# Editing a minibinder against a Streptomyces kinase

The target, from a Streptomyces serine/threonine protein kinase: MPPEGWRRDVKTGSEVHYTSPDAAQELAAKSSLARDDLMDSWQKSEENAQQGQQYRKIRLERTTFRGHPAVVWEYTFTLQGAPWHARLLGFTVEGKSYQINTWYWPDMEAEALQTYEKVRDTFTVL

The starting design, a 79-residue helical minibinder: MNYSEVMSKLSPKQRKQAKKIYGRYWKRLGEKGYGDDLLEAFGSPKARKDFDKMFKEFYAQAKKEFPNNKKLQKLLKKQ

Structure prediction before any mutation:
């Protein structure tokens, strides 16, 4: 659960977004039936990222999360010179794919990471 | 002209206020439902029009908020 005062938006029945009070951070939690390899899907998304947003990959790699297969994707980009930092985590548990993702203004990184790590570490697979 | 240029003309106190203003426009934009990946959404022509409109509105509001900042007013007159 994100901190008090965040706006919660349910986009679909399986995707929820949270926006911080100052809008400096957005956080998304998402679930679906696992169909495709997440690494392949995110590599395709990365190919499309070259649309004038100054995309810069920090990492896109396979890992584990709570002993489960996972992928982490970290990158930066700009929207009309306004910078953003993205940290995405996707993992698979018993045939379901989960994502815990955040986007934040880079100069808010300390607070943004603290919030993201708390949400990630308290996330409950249902 | 872009967001980085505008912010560079502001004092630290003015940047804090400008970020609050920018955040309000950003929240309004987020209500349009651009999914879970800003990078992918920005690649569509429809989303770009909405982002461009949001930034134009932000710049117009900044012009009103900081009337005595001559560097900012000079930058925004180039529009």
């Amino acid at each position: 659960m994100p901190p008090e005062g965040w706006r919660r938006d349910v986009k679909t029945g399986s995707e929820v977004h949270y926006t911080s009070p100052d809008a400096a951070q957005e956080l998304a939690a998402k679930s679906s039936l696992a169909r495709d390899d997440l690494m392949d899907s995110w590599q395709k998304s990365e190919e499309n990222a070259q649309q004038g947003q100054q995309y810069r990959k920090i990492r896109l790699e396979r890992t584990t999360f709570r002993g489960h297969p996972a992928v982490v994707w970290e990158y930066t980009f700009t929207l009309q010179g306004a910078p953003w930092h993205a940290r995405l985590l996707g993992f698979t548990v018993e045939g379901k794919s989960y994502q815990i993702n955040t986007w934040y203004w880079p100069d808010m990184e300390a607070e943004a990471l603290q919030t993201y790590e708390k949400v990630r570490d308290t996330f409950t697979v249902l | 002209m872009n967001y980085s240029e505008v912010m560079s003309k502001l004092s630290p106190k003015q940047r804090k206020q400008a970020k609050k203003i920018y955040g309000r426009y950003w929240k309004r934009l987020g209500e349009k439902g651009y999914g879970d990946d800003l990078l992918e959404a920005f690649g569509s022509p429809k989303a770009r029009k909405d982002f461009d409109k949001m930034f134009k509105e932000f710049y117009a509001q900044a012009k009103k908020e900081f009337p005595n900042n001559k560097k900012l007013q000079k930058l925004l007159k180039k529009q």

The site consists mostly of the target's strands and loops. The strands present aromatic side chains such as Phe77, Trp84 and Trp103, alongside the charged Arg7, Glu26 and Lys30. The loops include Ser20 to Ala23 and the turn at Gln80 and Gly81.

Every structure and outcome here comes from computation, and none from experiment.

## K19Y and D36N

What happens when the binder trades charges in helix 2 and the following loop for neutral groups? The candidate scores below the starting design.

The binder's Tyr19 still rests on the target's Trp105, but a hydrogen bond replaces the salt bridge to Asp107. Its Asn36 gives up a salt bridge to the target's Lys30 and hydrogen-bonds to Glu26 instead. The new bonds may not repay the losses.

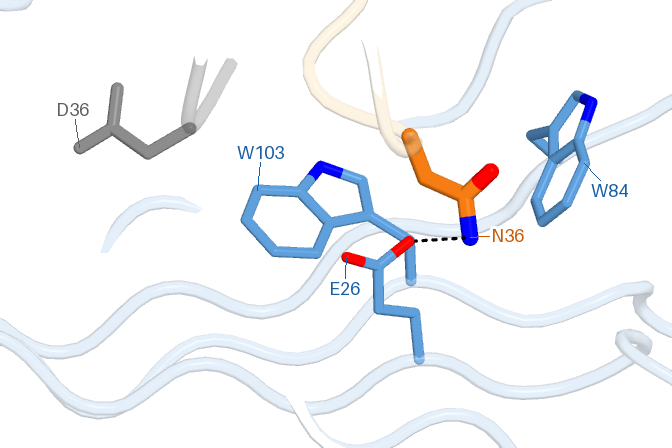
D36N near the target's Glu26, Trp84 and Trp103, with the old binder overlaid on the new pose: old side chain gray, new orange, target residues blue. These views use one predicted model apiece and draw its polar contacts as dashes; a bond that most other predictions lack is treated as absent in the text.

## K27Q and F42Y

How do an amide in helix 2 and an added hydroxyl in helix 3 fare? The calculation favors them, and this becomes the running best.

The binder's Lys27 hydrogen-bonded to the backbone of the target's Pro21. Gln27 keeps that bond and adds bonds to Arg7 and the Ser20 backbone, plausibly because an amide both donates and accepts. The binder's Tyr42 lies against the target's Gln53 and Leu79, as phenylalanine did. Either edit could be responsible.

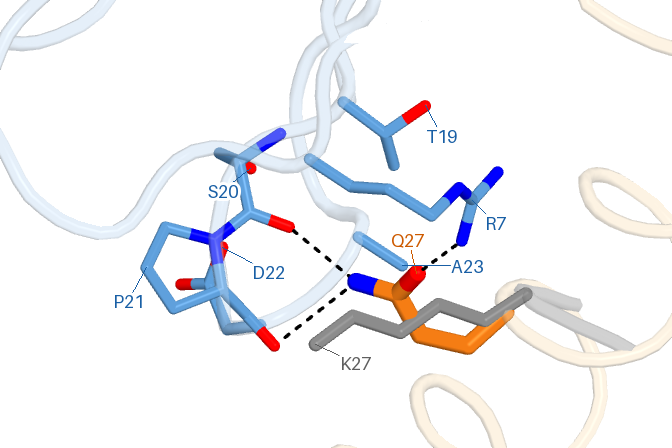
K27Q beside the target's Arg7 and Thr19 to Ala23.

## Y22H and E40L

What about histidine in helix 2 and leucine in helix 3? The candidate scores far below the running best, and no reliable pose emerges.

The binder's Tyr22 lay against the target's Trp105, and its Glu40 hydrogen-bonded to Ser45. Histidine offers a smaller ring and leucine cannot make that bond, so either might matter.

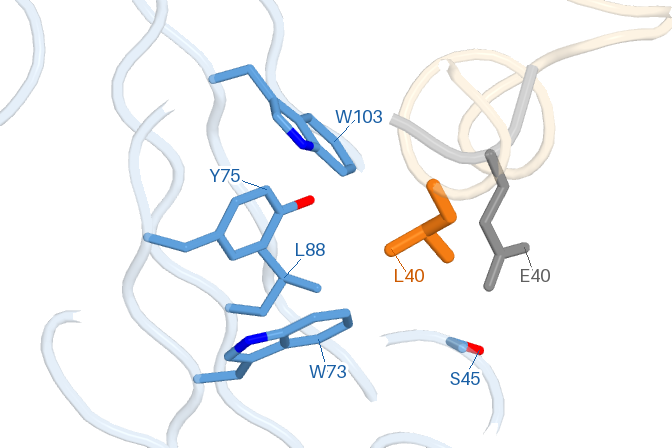
E40L with the target's Ser45, Trp73, Tyr75 and Trp103.

## W26K and R48Y

Can helix 2 swap a ring for a charge while helix 4 does the reverse? The pair is strongly disfavored by the calculation, which cannot place the binder with confidence.

The binder's Trp26 covered the target's Leu79 and Trp84, while its Arg48 only grazed Gln50. A charge on that nonpolar patch is the likelier problem.

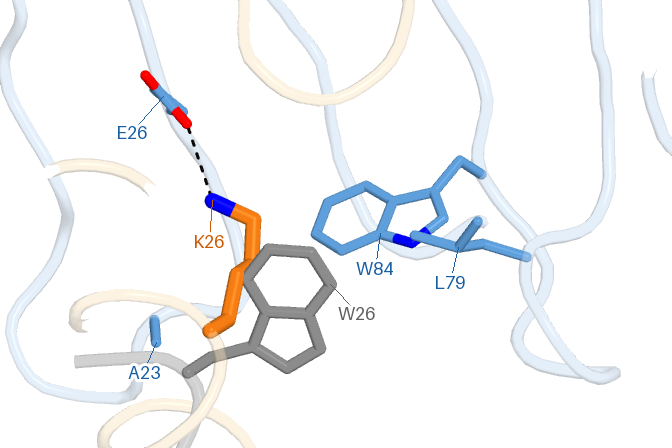
W26K near the target's Ala23, Glu26, Leu79 and Trp84.

## N2S and L38R

What do serine near the binder's N-terminus and arginine in helix 3 bring? The modelled interaction gets much weaker.

The binder's Leu38 nestled against the target's Phe77, Trp84 and Trp103. Arg38 abandons them for a salt bridge to Glu26, probably a poor exchange for burying hydrophobic surface. The binder's Ser2 loses contact with the target's Gln80, and its Tyr3 loses a backbone bond there too.

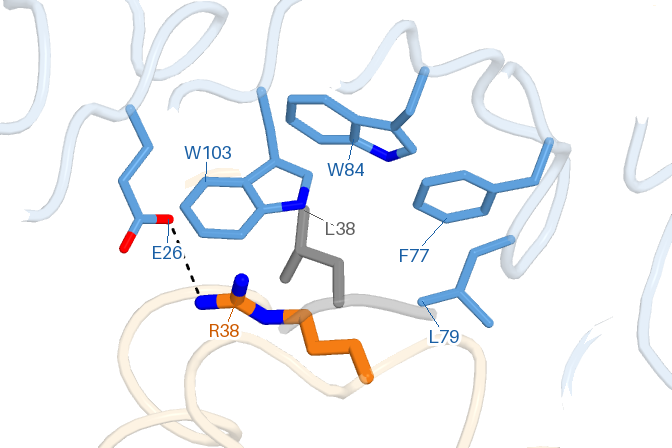
L38R among the target's Glu26, Phe77, Trp84 and Trp103.

## G35A and G43A

Does adding methyl groups to binder glycines in the central loop and helix 3 matter? The candidate scores about level with the running best, which stays in place.

Both glycines were peripheral. The binder's Ala35 only brushes the target's His17, and its Ala43 finds no consistent partner. The binder's Asp37 loses a salt bridge to the target's Lys30, with no evident net cost.

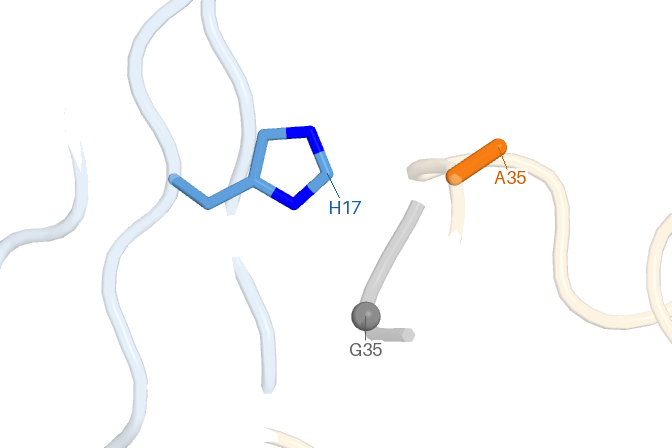
G35A beside the target's His17, with the old binder overlaid on the new pose.

## E31D and F55L

Can helices 2 and 4 take smaller side chains of similar character? The result scores far below the running best, and its pose is uncertain.

The binder's Glu31 hardly reached the target's Arg7, but its Phe55 lay across Leu79, Gln80 and Ala82. Leucine, though hydrophobic, may not replace that flat ring.

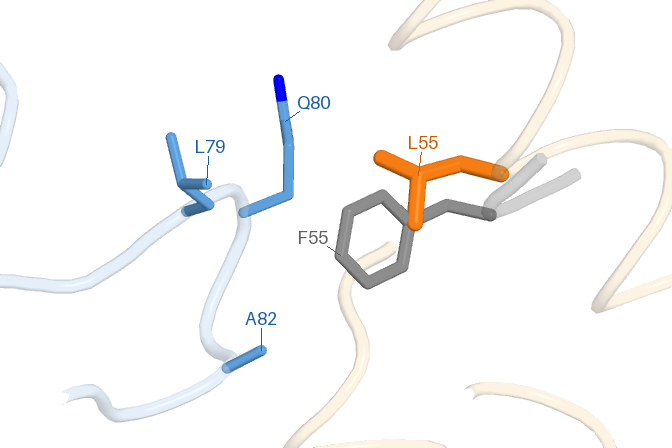
F55L by the target's Leu79, Gln80 and Ala82.

## E40P and F55H

What if helix 3 receives proline and helix 4 histidine? The calculation strongly disfavors this and yields no dependable complex.

Proline removes the side chain with which the binder's Glu40 bonded to the target's Ser45, and may distort the helix. The binder's His55 keeps a ring, but a more polar one for the target's Leu79 and Ala82.

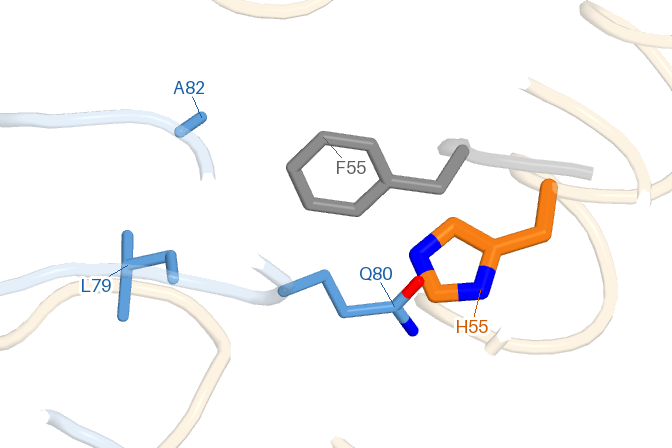
F55H overlaid on the earlier pose, with the target's Leu79, Gln80 and Ala82.

## S4N and F55V

How about asparagine in helix 1 and valine in helix 4? This candidate scores far below the running best, with no trustworthy placement.

The binder's Ser4 sat against the target's Gly81, where asparagine adds bulk. Valine is shorter than the binder's Phe55 and less suited to helices, so it may leave the target's Leu79 poorly covered.

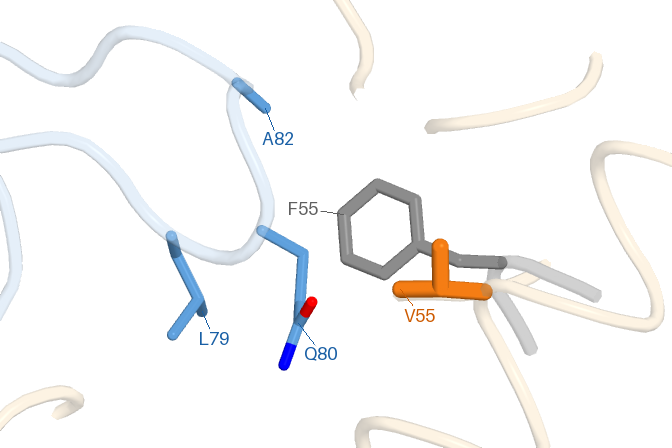
F55V near the target's Leu79, Gln80 and Ala82.

## S4A and W26L

What comes of alanine in helix 1 and leucine in helix 2? The modelled interaction gets stronger, and both edits enter the running best.

The binder's Ala4 keeps serine's contact with the target's Gly81. Its Leu26 stays on the target's Trp84, trading Leu79 for Ala23, while its Lys32 gains a backbone hydrogen bond with the target's Lys11. A compact hydrophobe may seat helix 2 better, though alanine's preference for helices could also contribute.

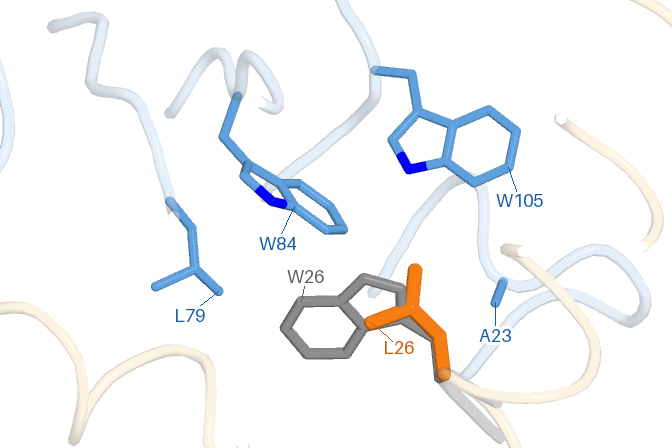
W26L among the target's Ala23, Leu79, Trp84 and Trp105.

## Y3S and D37N

What do serine in helix 1 and asparagine in the central loop do? They are heavily disfavored by the calculation, leaving the binding pose unresolved.

The binder's Asp37 had no stable partner. Its Tyr3 formed a backbone-to-backbone hydrogen bond with the target's Gln80 and leaned on Gly81 and Ala82. Serine has the same backbone, so the ring may be what holds that segment in place.

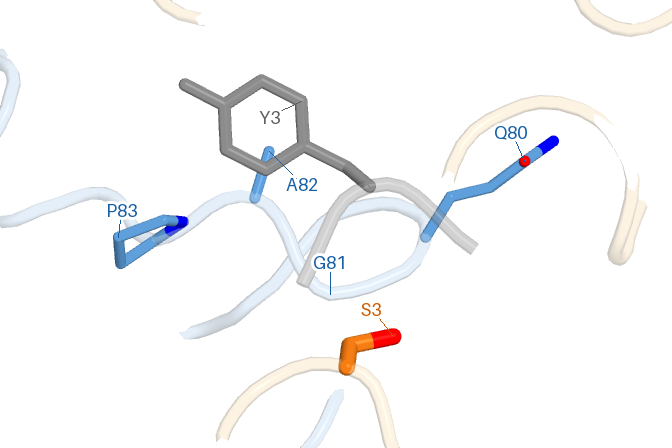
Y3S overlaid on the earlier pose, with the target's Gln80 to Pro83.

## D52Q and F55H

How does helix 4 respond to glutamine and histidine together? The candidate scores far below the running best and has no convincing pose.

The binder's Asp52 hydrogen-bonded to the target's Gln80, which its Phe55 also touched. Changing both may loosen the hold on that turn.

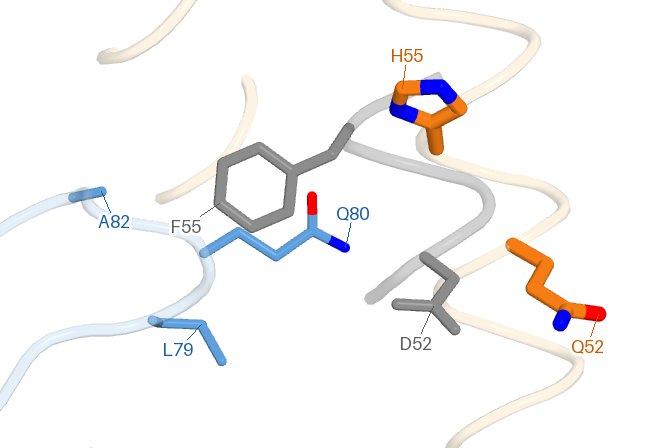
F55H and D52Q overlaid on the earlier pose, with the target's Leu79, Gln80 and Ala82.

## E40L and F55S

And leucine in helix 3 with serine in helix 4? The calculation strongly disfavors the pair and settles on no firm arrangement.

By now the binder's Glu40 only skims the target's Ser45. That points toward the loss of the binder's Phe55, whose cover over the target's Leu79 and Ala82 a small polar side chain is unlikely to match.

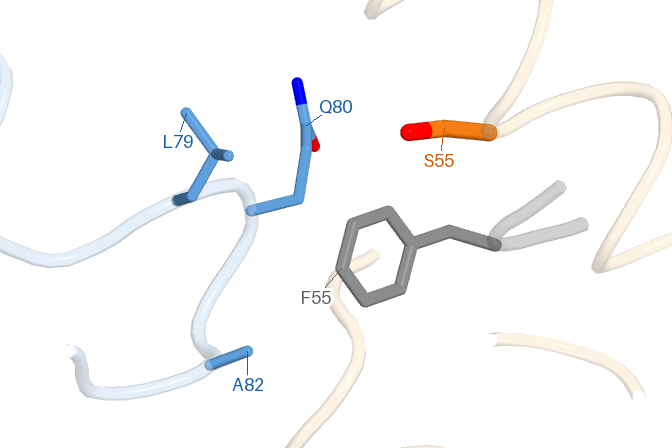
F55S by the target's Leu79, Gln80 and Ala82.

## L26Q and K32R

What happens with glutamine and arginine in helix 2? The modelled interaction becomes far weaker.

The binder's Gln26 still touches the target's Trp84 and now hydrogen-bonds to the Ala23 backbone. However, the binder's Gln27 loses its bonds to the target's Ser20 and Pro21, and its Arg32 drops the backbone bond to Lys11. A polar replacement for leucine may shift the helix.

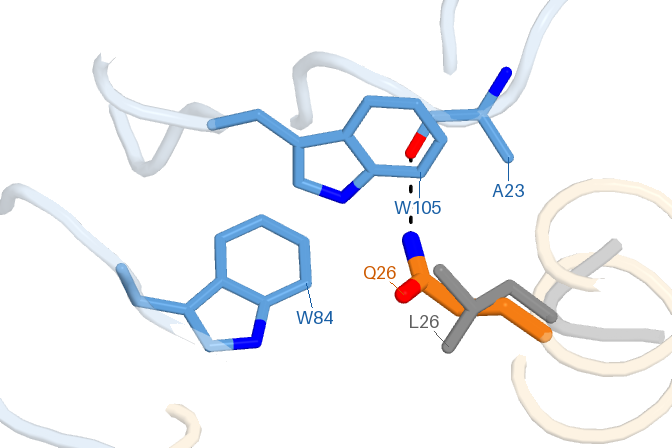
L26Q beside the target's Ala23, Trp84 and Trp105.

## G23Q and E40D

What if a glycine in helix 2 grows and an acid in helix 3 shrinks? The candidate scores far below the running best.

The binder's Gly23 sat lightly by the target's Asp22, Ala23 and Trp105. Gln23 presses on Asp22 and Trp105, while the binder's Gln27 loses bonds to the target's Arg7 and Ser20, suggesting that bulk pushes the helix away. The binder's Asp40 loses only a faint contact with the target's Ser45.

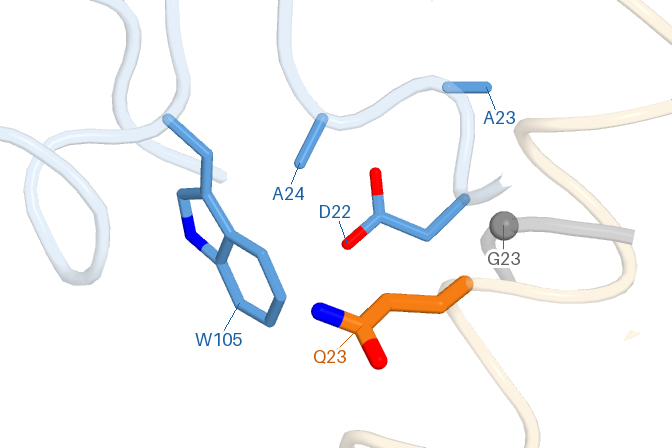
G23Q next to the target's Asp22, Ala23 and Trp105.

## G30A and D36A

How do alanines fare in helix 2 and the central loop? They score above the running best and are carried forward.

The binder's Ala30 rests on the target's Thr19, replacing glycine's backbone bond to Arg7. Its Ala36 keeps contact with the target's Trp103 and adds His17, shedding both a salt bridge to Lys30 and a like-charge encounter with Glu15. Asparagine also removed that charge, in a disfavored pair, so a small nonpolar fit may matter more than neutrality.

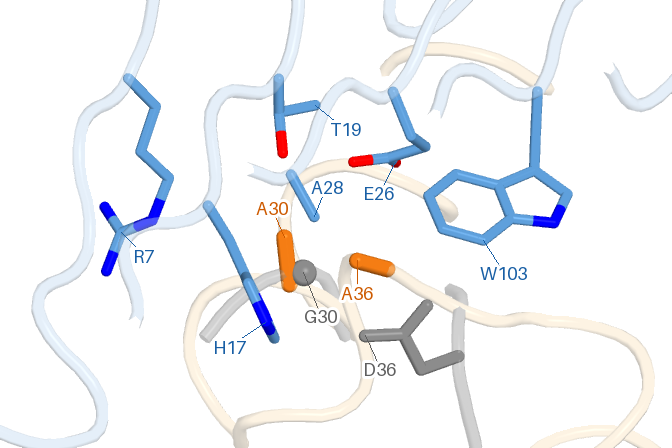
D36A and G30A near the target's Arg7, His17, Thr19 and Trp103, with the old binder overlaid on the new pose.

## G23P and L26F

Can helix 2 accommodate proline and phenylalanine? The pair is sharply disfavored by the calculation, and the binder's position becomes uncertain.

Proline at the binder's position 23 may kink the helix, and phenylalanine may crowd Leu26's place against the target's Ala23, Trp84 and Trp105. Since the larger tryptophan once fitted there, proline is the stronger suspect.

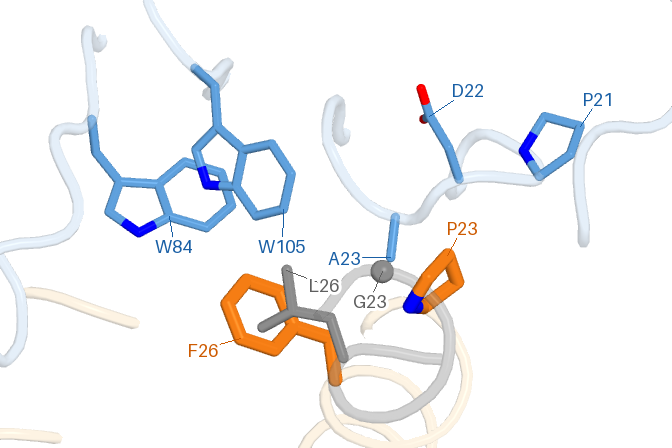
L26F and G23P with the target's Pro21 to Ala23, Trp84 and Trp105.

## Q27W and Y42Q

What if helix 2 trades an amide for a ring, and helix 3 a ring for an amide? The modelled interaction gets weaker.

The binder's Trp27 lies against the target's Arg7, Thr19 and Pro21, but lacks glutamine's bonds to the Ser20 and Pro21 backbone. Its Gln42 retains the target's Gln53 and loses Leu79. Either loss could explain the drop.

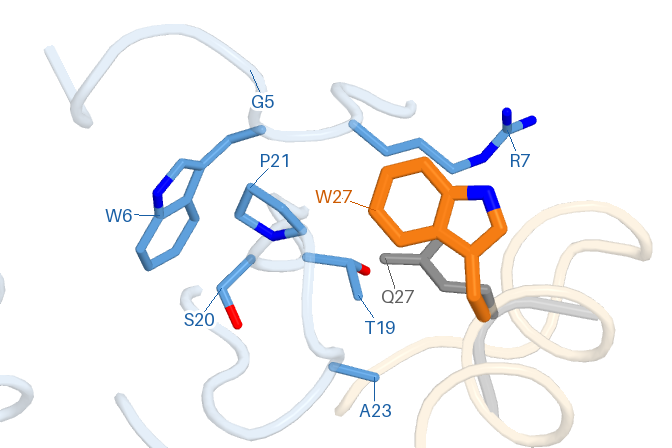
Q27W near the target's Arg7 and Thr19 to Pro21.

## The final design

The best design overall carries S4A, W26L, K27Q, G30A, D36A and F42Y. It scores far above the start, with a confidently predicted interface.

Its sequence: MNYAEVMSKLSPKQRKQAKKIYGRYLQRLAEKGYGADLLEAYGSPKARKDFDKMFKEFYAQAKKEFPNNKKLQKLLKKQ

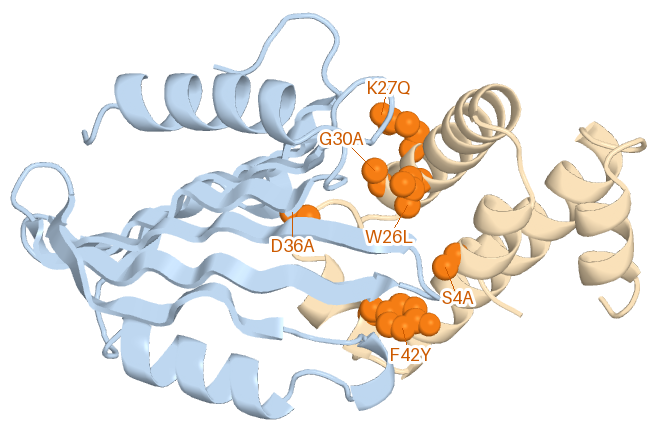
The final complex, with the target pale blue, the binder pale orange and side chains that differ from the start as orange spheres.

## What this target wants

The edits all came in pairs, so preferences at single positions are inferences.

The predictions favor hydrophobic cover for the target's strands: the binder's Leu26 on Trp84 and Trp105, its Leu38 on Phe77 and Trp84, and its Leu39 on Tyr75 and Phe77. They favor aromatic rings at binder positions 3, 42 and 55 around the target's Leu79 to Ala82, and at binder position 22 against the target's Trp105.

Polar groups are favored where they meet a partner: the binder's Gln27 with the target's Ser20 and Pro21 backbone, its Asp52 and Tyr59 with Gln80, and its Lys19 with Asp107. Close approaches suit small binder residues, with glycine at 23 and alanine at 4, 30 and 36.

The calculations argue against polar or charged side chains at binder positions 26 and 38, bulk or proline at 23, and every replacement tried for the binder's Phe55. Candidates replacing its Glu40 also fare poorly, though its slight contact does not explain why and the partner edits may be to blame.